Substitutions in an antibody Fv directed at nitrogen regulatory protein P-II

The starting design was an antibody Fv whose VH and VL loops sat across a largely helical face of nitrogen regulatory protein P-II from Sphingomonadaceae. All structures and binding outcomes described here were predicted by computation, and none came from an experiment.

Target sequence: MSKLVHRKRLEIIADLEMADWLADEAEAVGITHFTIVPTLGGKGVHGRWRNDGIGGQGKCLFLSVTSEARASALIDRIGPLLSDYKIVMDMADVEVLRGDRFQ

Starting design: VH: QVQLVQSGAEVKKPGASVKVSCKASGYNFTSRSIEWVRQAPRQGLEWMGEISPAFAYPRLNQKFKDRVTMTRDTSTSTVYMELSSLRSEDTAVYYCARLVISGSFAYWGQGTLVTVSS VL: DIVMTQTPLSLSVTPGQPASISCRSSQSFLDSDDSAFLYWYLHKPGQPPQLLIYELSNRKSGVPDRFSGSGSGTDFTLKISRVEAEDVGVYYCMQSLKYPYTFGGGTKVEIK

Backbone model:
């Protein structure tokens, strides 16, 4: 019986106004456990931004650990939109301790 | 209570277009995609595509890409599917359905019969 | 596109007898997480399709326990342990693993 299980960790950076939509898209492919974090600020190809309301440029970070199948399904849904909506998405292989809370 | 109510049956000639409406109620309209599925007589179910109402972004079956337009009107909570250059093989019942999760289409419209005949 | 092939095309079943419907995909579902993208629908005449089994083996609320789904890889099965008159209709498997979503060709179940 293994204590560690292989999964994928998804990270998605998008405009803060898209947070609810990201949650809905994740649920559409069966990803029901995720965390959305407001960012303090950052820098991208178009310059710096701050999550302070000035200029309306706040961003969020979506995080989820899920199966490869569900991660791939979300990529298929959102991938065509990445450039149009300034969405950054990456994925990593991770190991998690097995339990019902990660099922 | 989630409801999807579709527009009425239509009779069209080959080469025309048809636009079927699907009015949603009982949930937050922009929170879930609406799917379109059709069934031709004596044939199986065929997924045509979906629209995400938040951004009006359609995801279309490539089979129909050149002939299908999907749109929505958030003020009336209505999605539309328009099929152009109609052929006799497009005669079918057209259903809208709401996605719950993944492939779970749990809420369906009543269906709209589109008949294409000379 | 992933092609879903159902057999048989039709079944004529004496009430109370079992029925089994096979669905084969053109692409392997590599593990149990992929198999969560396999669904079964029932389409009765005069009604919209209805969801029966979601995520391979889970019955939708209100679906009797005589219905069960199983399978792996390319081979999936819907079983009805005792067919009743209300079970008449066309059964479809469906995959949502990859776009476009595709249905099987359907299996018509009739009572003899």
């Amino acid at each position: 019986m293994s204590k560690l299980v292989h999964r994928k960790r998804l990270e998605i950076i998008a405009d803060l106004e898209m947070a609810d939509w990201l949650a809905d898209e994740a649920e559409a492919v069966g990803i029901t456990h995720f965390t959305i974090v407001p960012t303090l600020g950052g820098k991208g190809v178009h310059g710096r931004w701050r999550n302070d309301g000035i200029g309306g440029q706040g961003k969020c970070l979506f995080l989820s650990v899920t199966s490869e199948a569900r991660a791939s399904a979300l990529i298929d849904r959102i991938g065509p939109l990445l450039s149009d909506y300034k969405i950054v998405m990456d994925m990593a292989d991770v190991e998690v301790l097995r339990g019902d809370r990660f099922q | 209570q989630v409801q999807l109510v579709q527009s009425g049956a239509e009779v069209k000639k080959p080469g025309a277009s048809v636009k079927v409406s699907c009015k949603a109620s009982g949930y937050n309209f922009t929170s879930r995609s609406i799917e379109w599925v059709r069934q031709a007589p004596r044939q199986g179910l065929e997924w045509m595509g979906e629209i995400s109402p938040a951004f009006a972004y359609p995801r279309l079956n490539q089979k129909f890409k050149d002939r299908v337009t999907m749109t929505r009107d958030t003020s009336t909570s209505t999605v539309y599917m328009e099929l152009s250059s109609l052929r006799s093989e497009d005669t079918a019942v057209y259903y809208c359905a709401r996605l719950v999760i993944s492939g779970s289409f749990a809420y369906w419209g009543q269906g709209t019969l589109v008949t294409v005949s000379s | 596109d992933i092609v879903m092939t159902q057999t048989p095309l039709s079944l004529s079943v004496t009430p109370g007898q079992p029925a089994s419907i096979s669905c084969r995909s053109s692409q392997s579902f590599l593990d149990s997480d992929d198999s969560a993208f396999l669904y079964w629908y029932l389409h009765k005449p005069g009604q919209p399709p209805q969801l029966l089994i979601y995520e391979l083996s889970n019955r939708k609320s209100g679906v009797p326990d005589r219905f069960s789904g199983s399978g792996s890889g390319t081979d999936f099965t819907l079983k009805i342990s005792r067919v009743e008159a209300e079970d008449v209709g066309v059964y479809y498997c469906m995959q949502s693993l990859k776009y476009p979503y595709t249905f099987g060709g359907g299996t018509k179940v009739e009572i003899k």

Residues were numbered sequentially along each chain, not by an antibody scheme. Target Arg77 formed a salt bridge with VH Glu50 and hydrogen bonds with VH Ser33 and VL Tyr99. VH Arg32 paired with target Asp24 and Glu27, and VH Arg59 with target Glu25. VH Phe55 and Tyr57 together covered target Met18, Trp21, Pro80, Leu81 and Tyr85, while CDR-H3 rested against target Ala28 and Val29. VL Asp33 and Phe37 met the surface around target Arg70.

1. Glutamine in place of VH Glu50 was predicted to hurt binding. The glutamate had formed a salt bridge with target Arg77, and the mutant could not be placed reliably on the target. Glutamine is similar in size but neutral, which suggested that the charge mattered. The starting design remained the baseline.

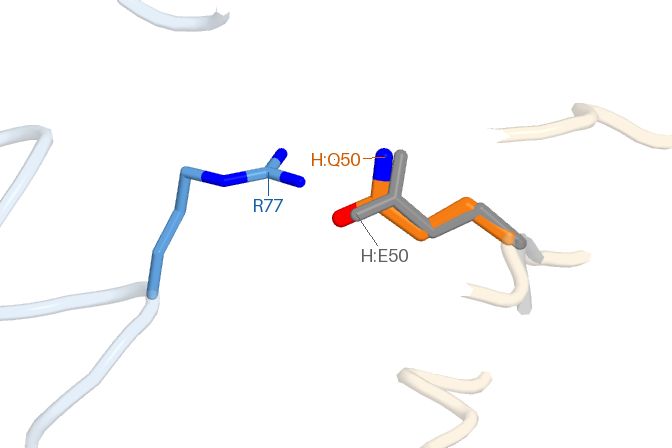
Glutamine in place of VH Glu50 near target Arg77, overlaid on the baseline pose, with the old side chain gray, the new one orange and the target blue. Here and below, any dashes link polar atoms that lie close in one sampled model; the description keeps to bonds found in a majority of the models.

2. Compared with the baseline, the mutant with asparagine in place of VH Ser31 and glycine in place of VH Arg59 lost predicted affinity. The serine had only grazed target Asp24, whereas the arginine had paired with target Glu25 and hydrogen-bonded to the backbone of target Arg77. No dependable pose emerged. Removing the arginine was a plausible cause, but the substitutions were not separated here.

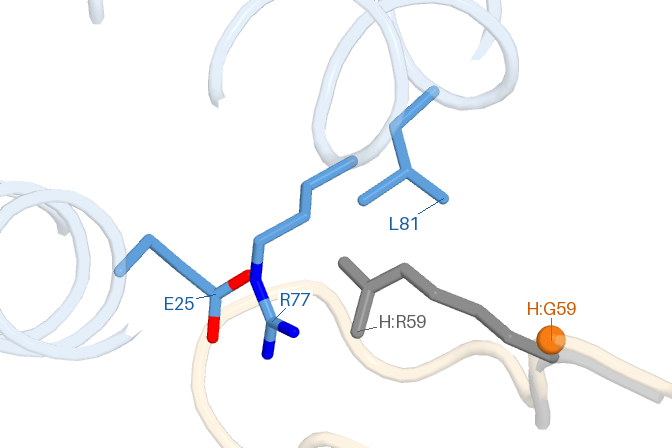
Glycine in place of VH Arg59, overlaid on the baseline pose, with target Glu25, Arg77 and Leu81.

3. With tyrosine in place of VL Asp34, the Fv became a weaker binder in the model. This CDR-L1 aspartate had made only marginal contact with target Ala69, and the mutant's placement was uncertain. A bulky ring may have fitted this edge poorly, or the negative charge may have been useful near target Arg70.

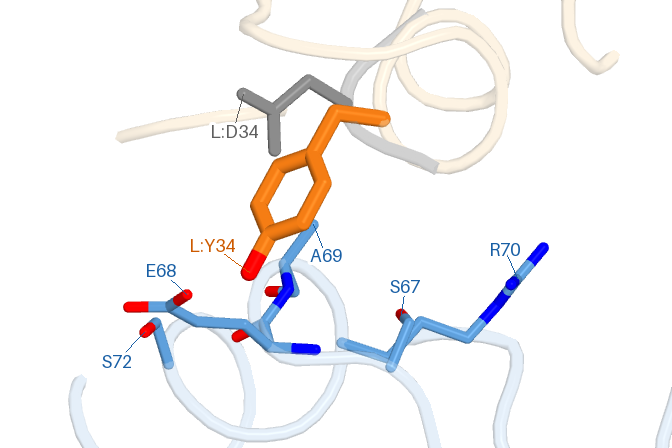
Tyrosine in place of VL Asp34, overlaid on the baseline pose, with target Ser67, Glu68, Ala69, Arg70 and Ser72.

4. Aspartate in place of VH Val100 helped predicted binding, and this mutant became the baseline. The CDR-H3 valine had brushed target Glu27, and the aspartate lay just as loosely against target Glu27 and Ala28. The backbone hydrogen bond between VH Ser102 and target Ala28 disappeared. These contacts did not explain the gain.

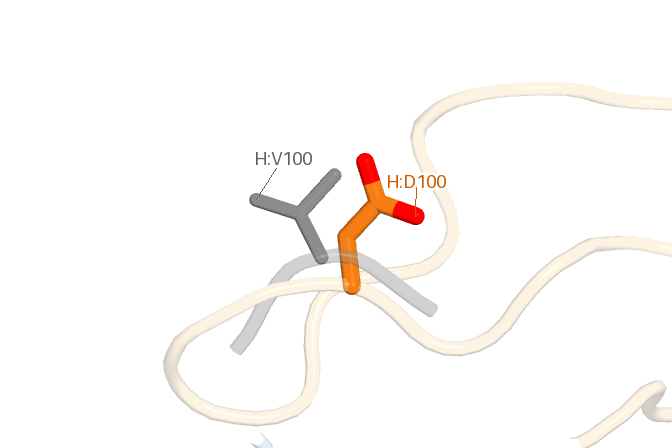
Aspartate in place of VH Val100, with no target residue near enough to be drawn.

5. Relative to that baseline, the mutant carrying glutamate in place of VL Asp34 gained computed affinity and was carried forward. The aspartate had by then no persistent target contact, whereas the glutamate packed against target Ala69. An extra methylene group probably supplied reach while keeping the charge and avoiding the bulk of tyrosine.

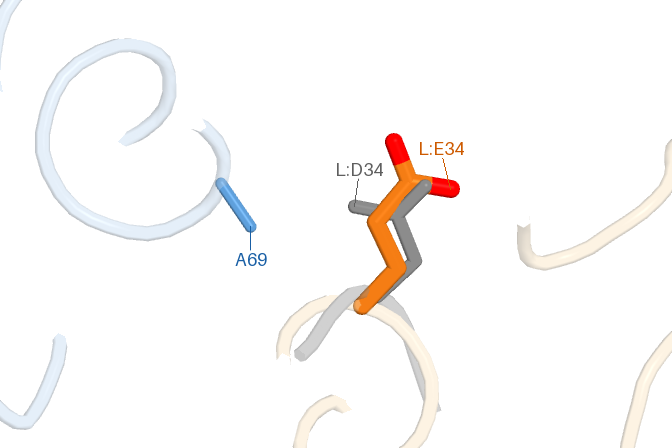
Glutamate in place of VL Asp34, beside target Ala69.

6. Once leucine stood in place of VL Phe37, the Fv was predicted to be a much weaker binder. The CDR-L1 ring had lain against target Val29, Ala69, Arg70 and Ala73, and no reliable pose was found without it. A flat aromatic face apparently covered this patch better than a smaller, branched side chain could.

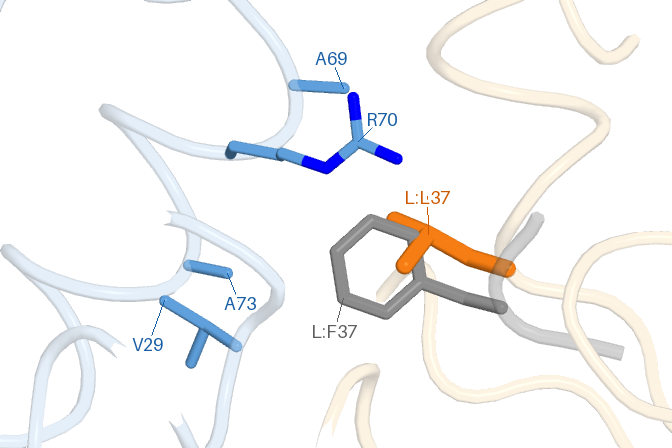
Leucine in place of VL Phe37, with target Val29, Ala69, Arg70 and Ala73.

7. Leucine in place of VH Ile101, together with glycine in place of VL Tyr99, severely hurt modelled binding. Leucine, like isoleucine, only skimmed target Glu27 and Thr32. Glycine lost the tyrosine's packing against target Asp76 and its hydrogen bond to target Arg77, and VH Ser33 also released that arginine. The contacts implicated the missing tyrosine, although neither substitution was tested alone.

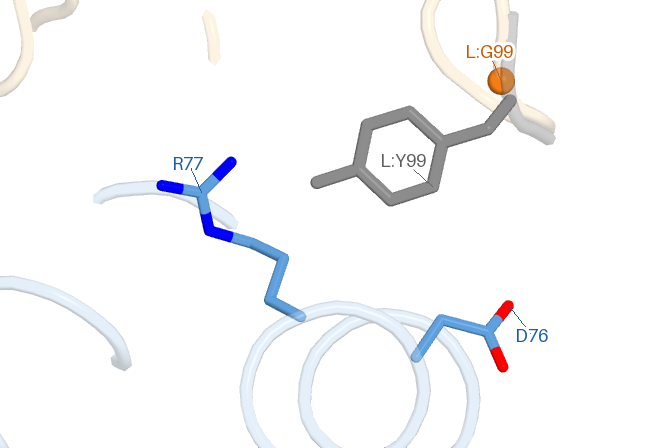
Glycine in place of VL Tyr99, with target Asp76 and Arg77.

8. Against the baseline, the mutant with methionine in place of VH Thr30 and tryptophan in place of VH Ser102 showed a large loss of predicted affinity. The threonine had scarcely reached target Asp24, while the serine had shared a backbone hydrogen bond with target Glu27. The mutant had no well-defined pose. Tryptophan may have crowded this close approach, though methionine could also have contributed.

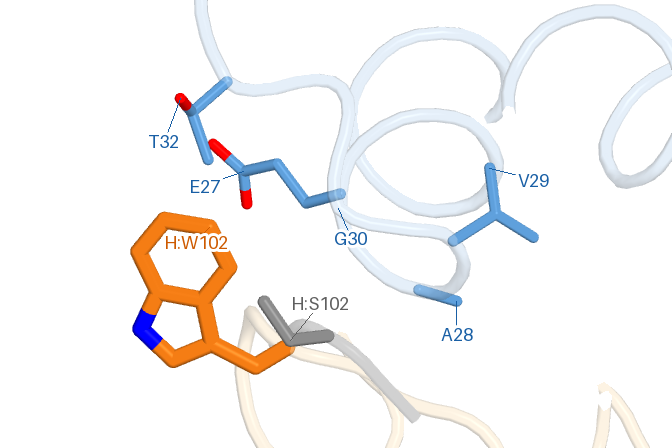
Tryptophan in place of VH Ser102, with target Glu27, Ala28, Val29, Gly30 and Thr32.

9. With tryptophan in place of VH Tyr57 and threonine in place of VL Asp33, the Fv became a far weaker binder by computation. The tyrosine had rested on target Leu81, and the aspartate had packed against target Ser67 and paired with target Arg70. The new complex could not be modelled with confidence. The larger ring, the missing charge or both may have been responsible.

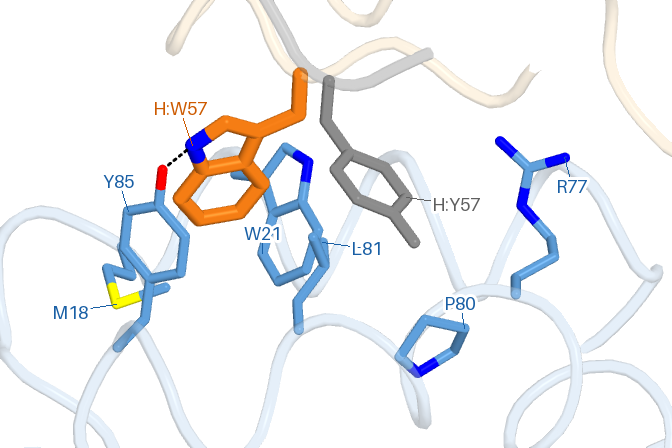
Tryptophan in place of VH Tyr57, with target Met18, Trp21, Arg77, Pro80, Leu81 and Tyr85.

10. Lysine in place of VH Tyr57 was predicted to impair binding. It kept the packing against target Leu81 and added a salt bridge to target Asp84, but VH Arg59 lost its bridge to target Glu25. The new ion pair at the rim seemingly did not compensate for losing the ring and disturbing an existing pair.

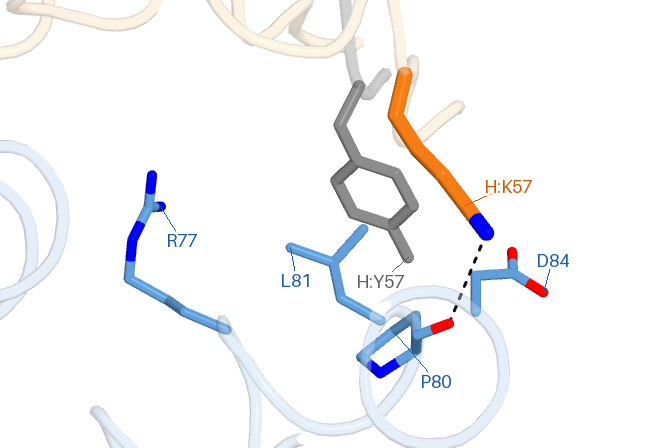
Lysine in place of VH Tyr57, with target Arg77, Pro80, Leu81 and Asp84.

11. The mutant carrying only asparagine in place of VH Ser31 had lower computed affinity than the baseline. Where serine had grazed target Asp24, asparagine hydrogen-bonded to it and packed against both it and target Asp20. VH Arg32 and Phe55 also gained packing. However, VH Arg59 lost its bridge to target Glu25, and VL Tyr99 its packing against target Asp76, suggesting that local gains came at the expense of more valuable contacts.

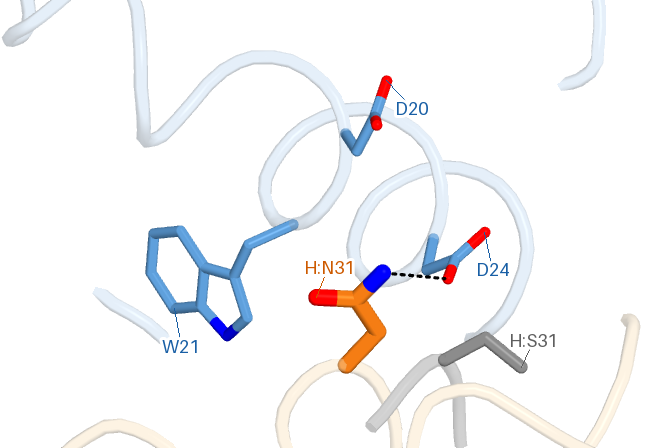
Asparagine in place of VH Ser31, with target Asp20, Trp21 and Asp24.

12. Once phenylalanine was introduced in place of VL Asp33, the Fv was expected to bind far more weakly. The aspartate had sat against target Ser67 and formed a salt bridge with target Arg70, and the mutant found no trustworthy pose. This polar site appeared to suit a small acid much better than a large hydrophobic ring.

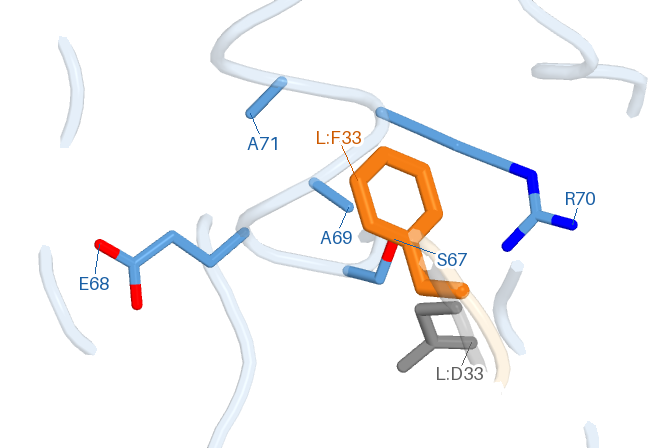
Phenylalanine in place of VL Asp33, overlaid on the baseline pose, with target Ser67 through Ala71.

13. Isoleucine in place of VH Phe55, combined with phenylalanine in place of VH Tyr57, greatly hurt predicted binding. VH Phe55 had covered target Met18, Trp21 and Tyr85, and VH Tyr57 had contacted target Leu81. The mutant's orientation was unresolved. CDR-H2 lost a ring and a hydroxyl group at once, so their effects could not be distinguished.

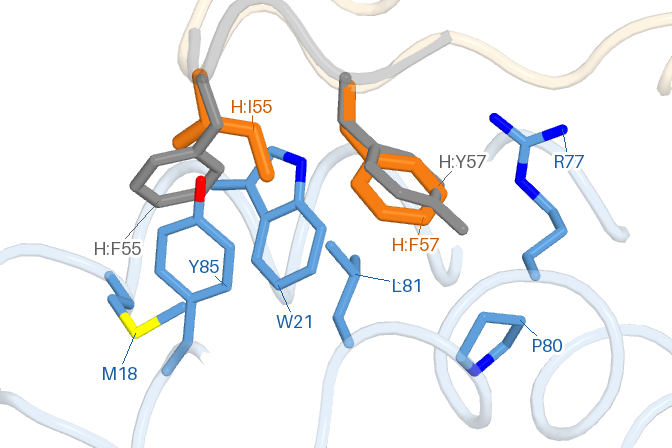
Isoleucine in place of VH Phe55 and phenylalanine in place of VH Tyr57, overlaid on the baseline pose, with target Met18, Trp21, Leu81 and Tyr85.

14. Compared with the baseline, the mutant with isoleucine in place of VH Phe55 and alanine in place of VH Ile101 gained predicted affinity, and both substitutions were retained. The new isoleucine packed against target Trp21 and Tyr85 but not Met18. Alanine brushed target Glu27 and Ala28 instead of Glu27 and Thr32, and VH Ser33 lost its hydrogen bond to target Arg77. The contacts did not account for the gain, and neither substitution could be credited alone. The result did suggest that the preceding loss involved phenylalanine at VH position 57, alone or in combination.

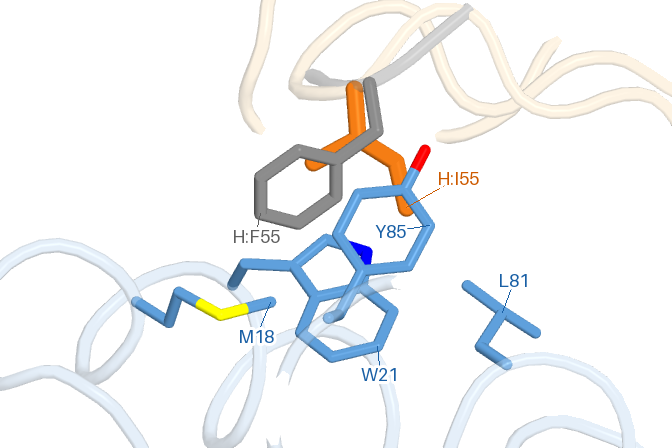
Isoleucine in place of VH Phe55, with target Met18, Trp21, Leu81 and Tyr85.

15. With asparagine in place of VH Ser33 and glutamine in place of VL Glu55, the Fv became a much weaker binder in the model. The serine had lightly touched target Glu25 and Arg77, and asparagine hydrogen-bonded to the former. The VL glutamate had made no lasting contact, and glutamine just reached target Gly30. VH Ile55 also gained a backbone hydrogen bond to target Tyr85. These added contacts left the loss unexplained.

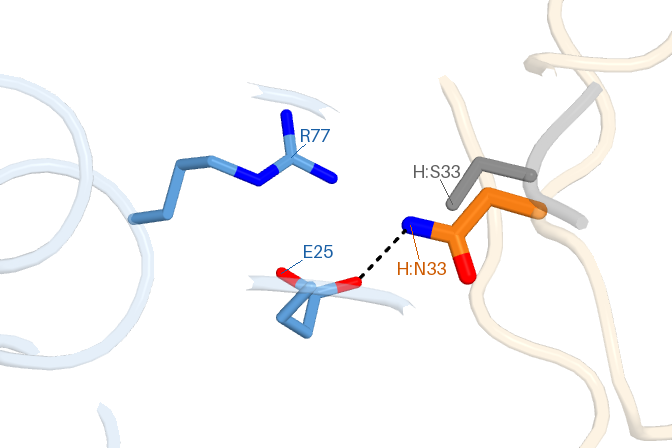
Asparagine in place of VH Ser33, with target Glu25 and Arg77.

16. Asparagine in place of VH Ser31, with methionine in place of VH Ala101, hurt computed binding. Asparagine packed against target Asp24, which serine had only skimmed. Methionine traded alanine's faint contact with target Glu27 and Ala28 for equally faint contact with target Glu27 and Thr32. The loss was consistent with that from asparagine alone, leaving the effect of methionine uncertain.

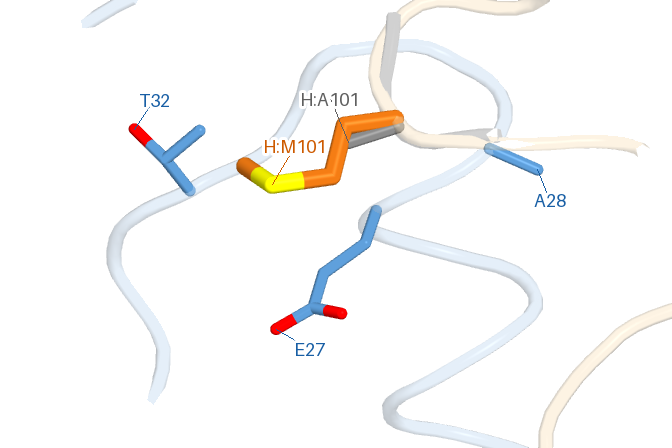
Methionine in place of VH Ala101, with target Glu27, Ala28 and Thr32.

17. Relative to the baseline, the mutant with arginine in place of VH Glu50 and leucine in place of VH Gly103 showed a large drop in predicted affinity. The glutamate had paired with target Arg77, and the glycine had shared a backbone hydrogen bond with target Ala28. The Fv adopted a different pose, with the arginine meeting target Tyr85 and the backbone of target Asp84, and the leucine against target Lys86. Charge repulsion, crowding at CDR-H3 or both may have displaced it.

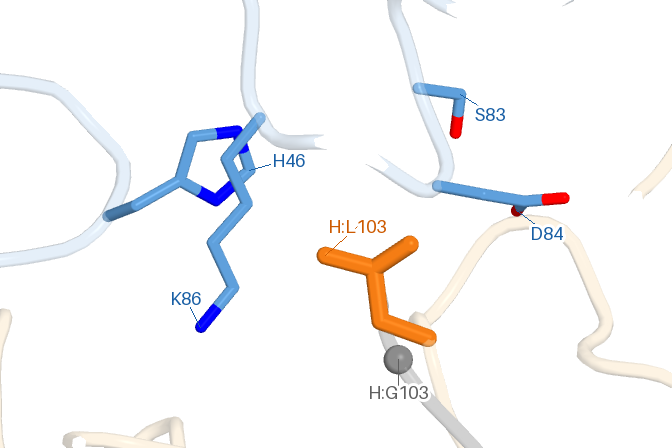
Leucine in place of VH Gly103, with the baseline overlaid on the mutant's pose, near target His46, Ser83, Asp84 and Lys86.

18. Once glutamine stood in place of VH Arg59 and isoleucine in place of VH Ser102, the Fv was predicted to bind far more weakly. Glutamine replaced the arginine's contacts with target Glu25 and Arg77 by a hydrogen bond to the backbone of target Asp76. Isoleucine only grazed target Glu27 and Ala28, and the backbone bonds to them from VH positions 102 and 103 disappeared. New hydrogen bonds from VH Ser33 to target Arg77 and from the VH Ile55 backbone to target Tyr85 apparently did not compensate. Either substitution could have driven the loss.

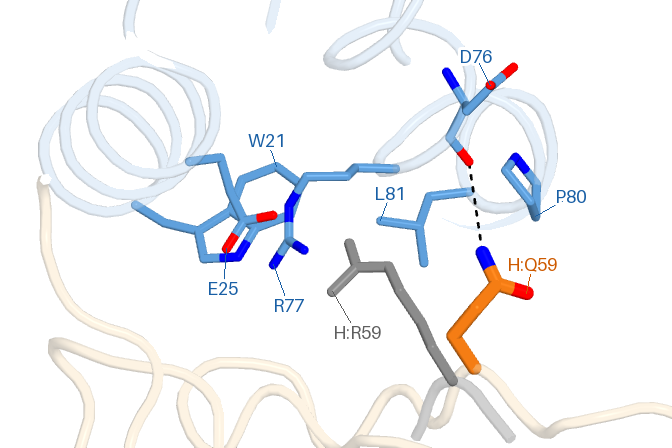
Glutamine in place of VH Arg59, with target Trp21, Glu25, Asp76, Arg77, Pro80 and Leu81.

The best design overall was mutant 14, whose predicted binding was far better than that of the starting design and whose interface was modelled with confidence. It carried isoleucine in place of VH Phe55, aspartate in place of VH Val100, alanine in place of VH Ile101 and glutamate in place of VL Asp34.

Final design: VH: QVQLVQSGAEVKKPGASVKVSCKASGYNFTSRSIEWVRQAPRQGLEWMGEISPAIAYPRLNQKFKDRVTMTRDTSTSTVYMELSSLRSEDTAVYYCARLDASGSFAYWGQGTLVTVSS VL: DIVMTQTPLSLSVTPGQPASISCRSSQSFLDSDESAFLYWYLHKPGQPPQLLIYELSNRKSGVPDRFSGSGSGTDFTLKISRVEAEDVGVYYCMQSLKYPYTFGGGTKVEIK

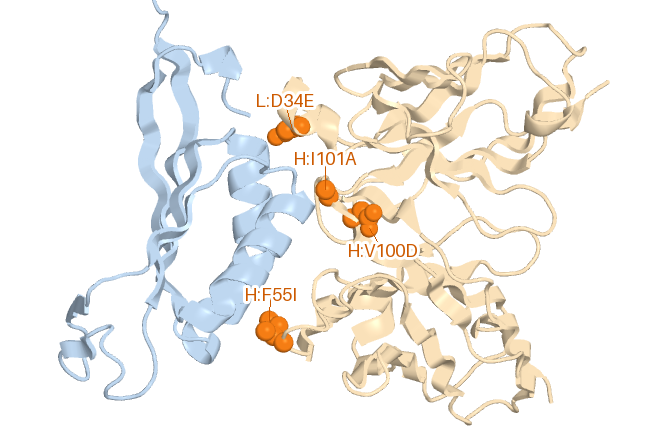
The whole final complex, with the target pale blue, the Fv pale orange and the side chains that differ from the start as orange spheres.

The predictions favored a binder that matched the charges on the target's helices. Acids at VH position 50 and VL position 33 faced target Arg77 and Arg70, respectively, and each was supported by a single substitution. VH Arg59 paired with target Glu25, a bridge missing from several poorer mutants, while the pairing of VH Arg32 with target Asp24 and Glu27 persisted in the final design but was never tested.

For packing, the predictions favored phenylalanine at VL position 37, tyrosine at VH position 57 and, less directly, tyrosine at VL position 99. Glutamate was preferred at VL position 34 and aspartate at VH position 100, while VH Ile55 and Ala101 were favored as a pair. Small residues at VH positions 102 and 103 appeared to suit backbone bonding to target Glu27 and Ala28, although that evidence came from combined substitutions. The predictions argued against removing the paired charges, adding bulk at those close backbone contacts or at VL positions 33 and 34, placing asparagine at VH position 31, and gaining peripheral contacts at the cost of those around target Glu25 and Arg77.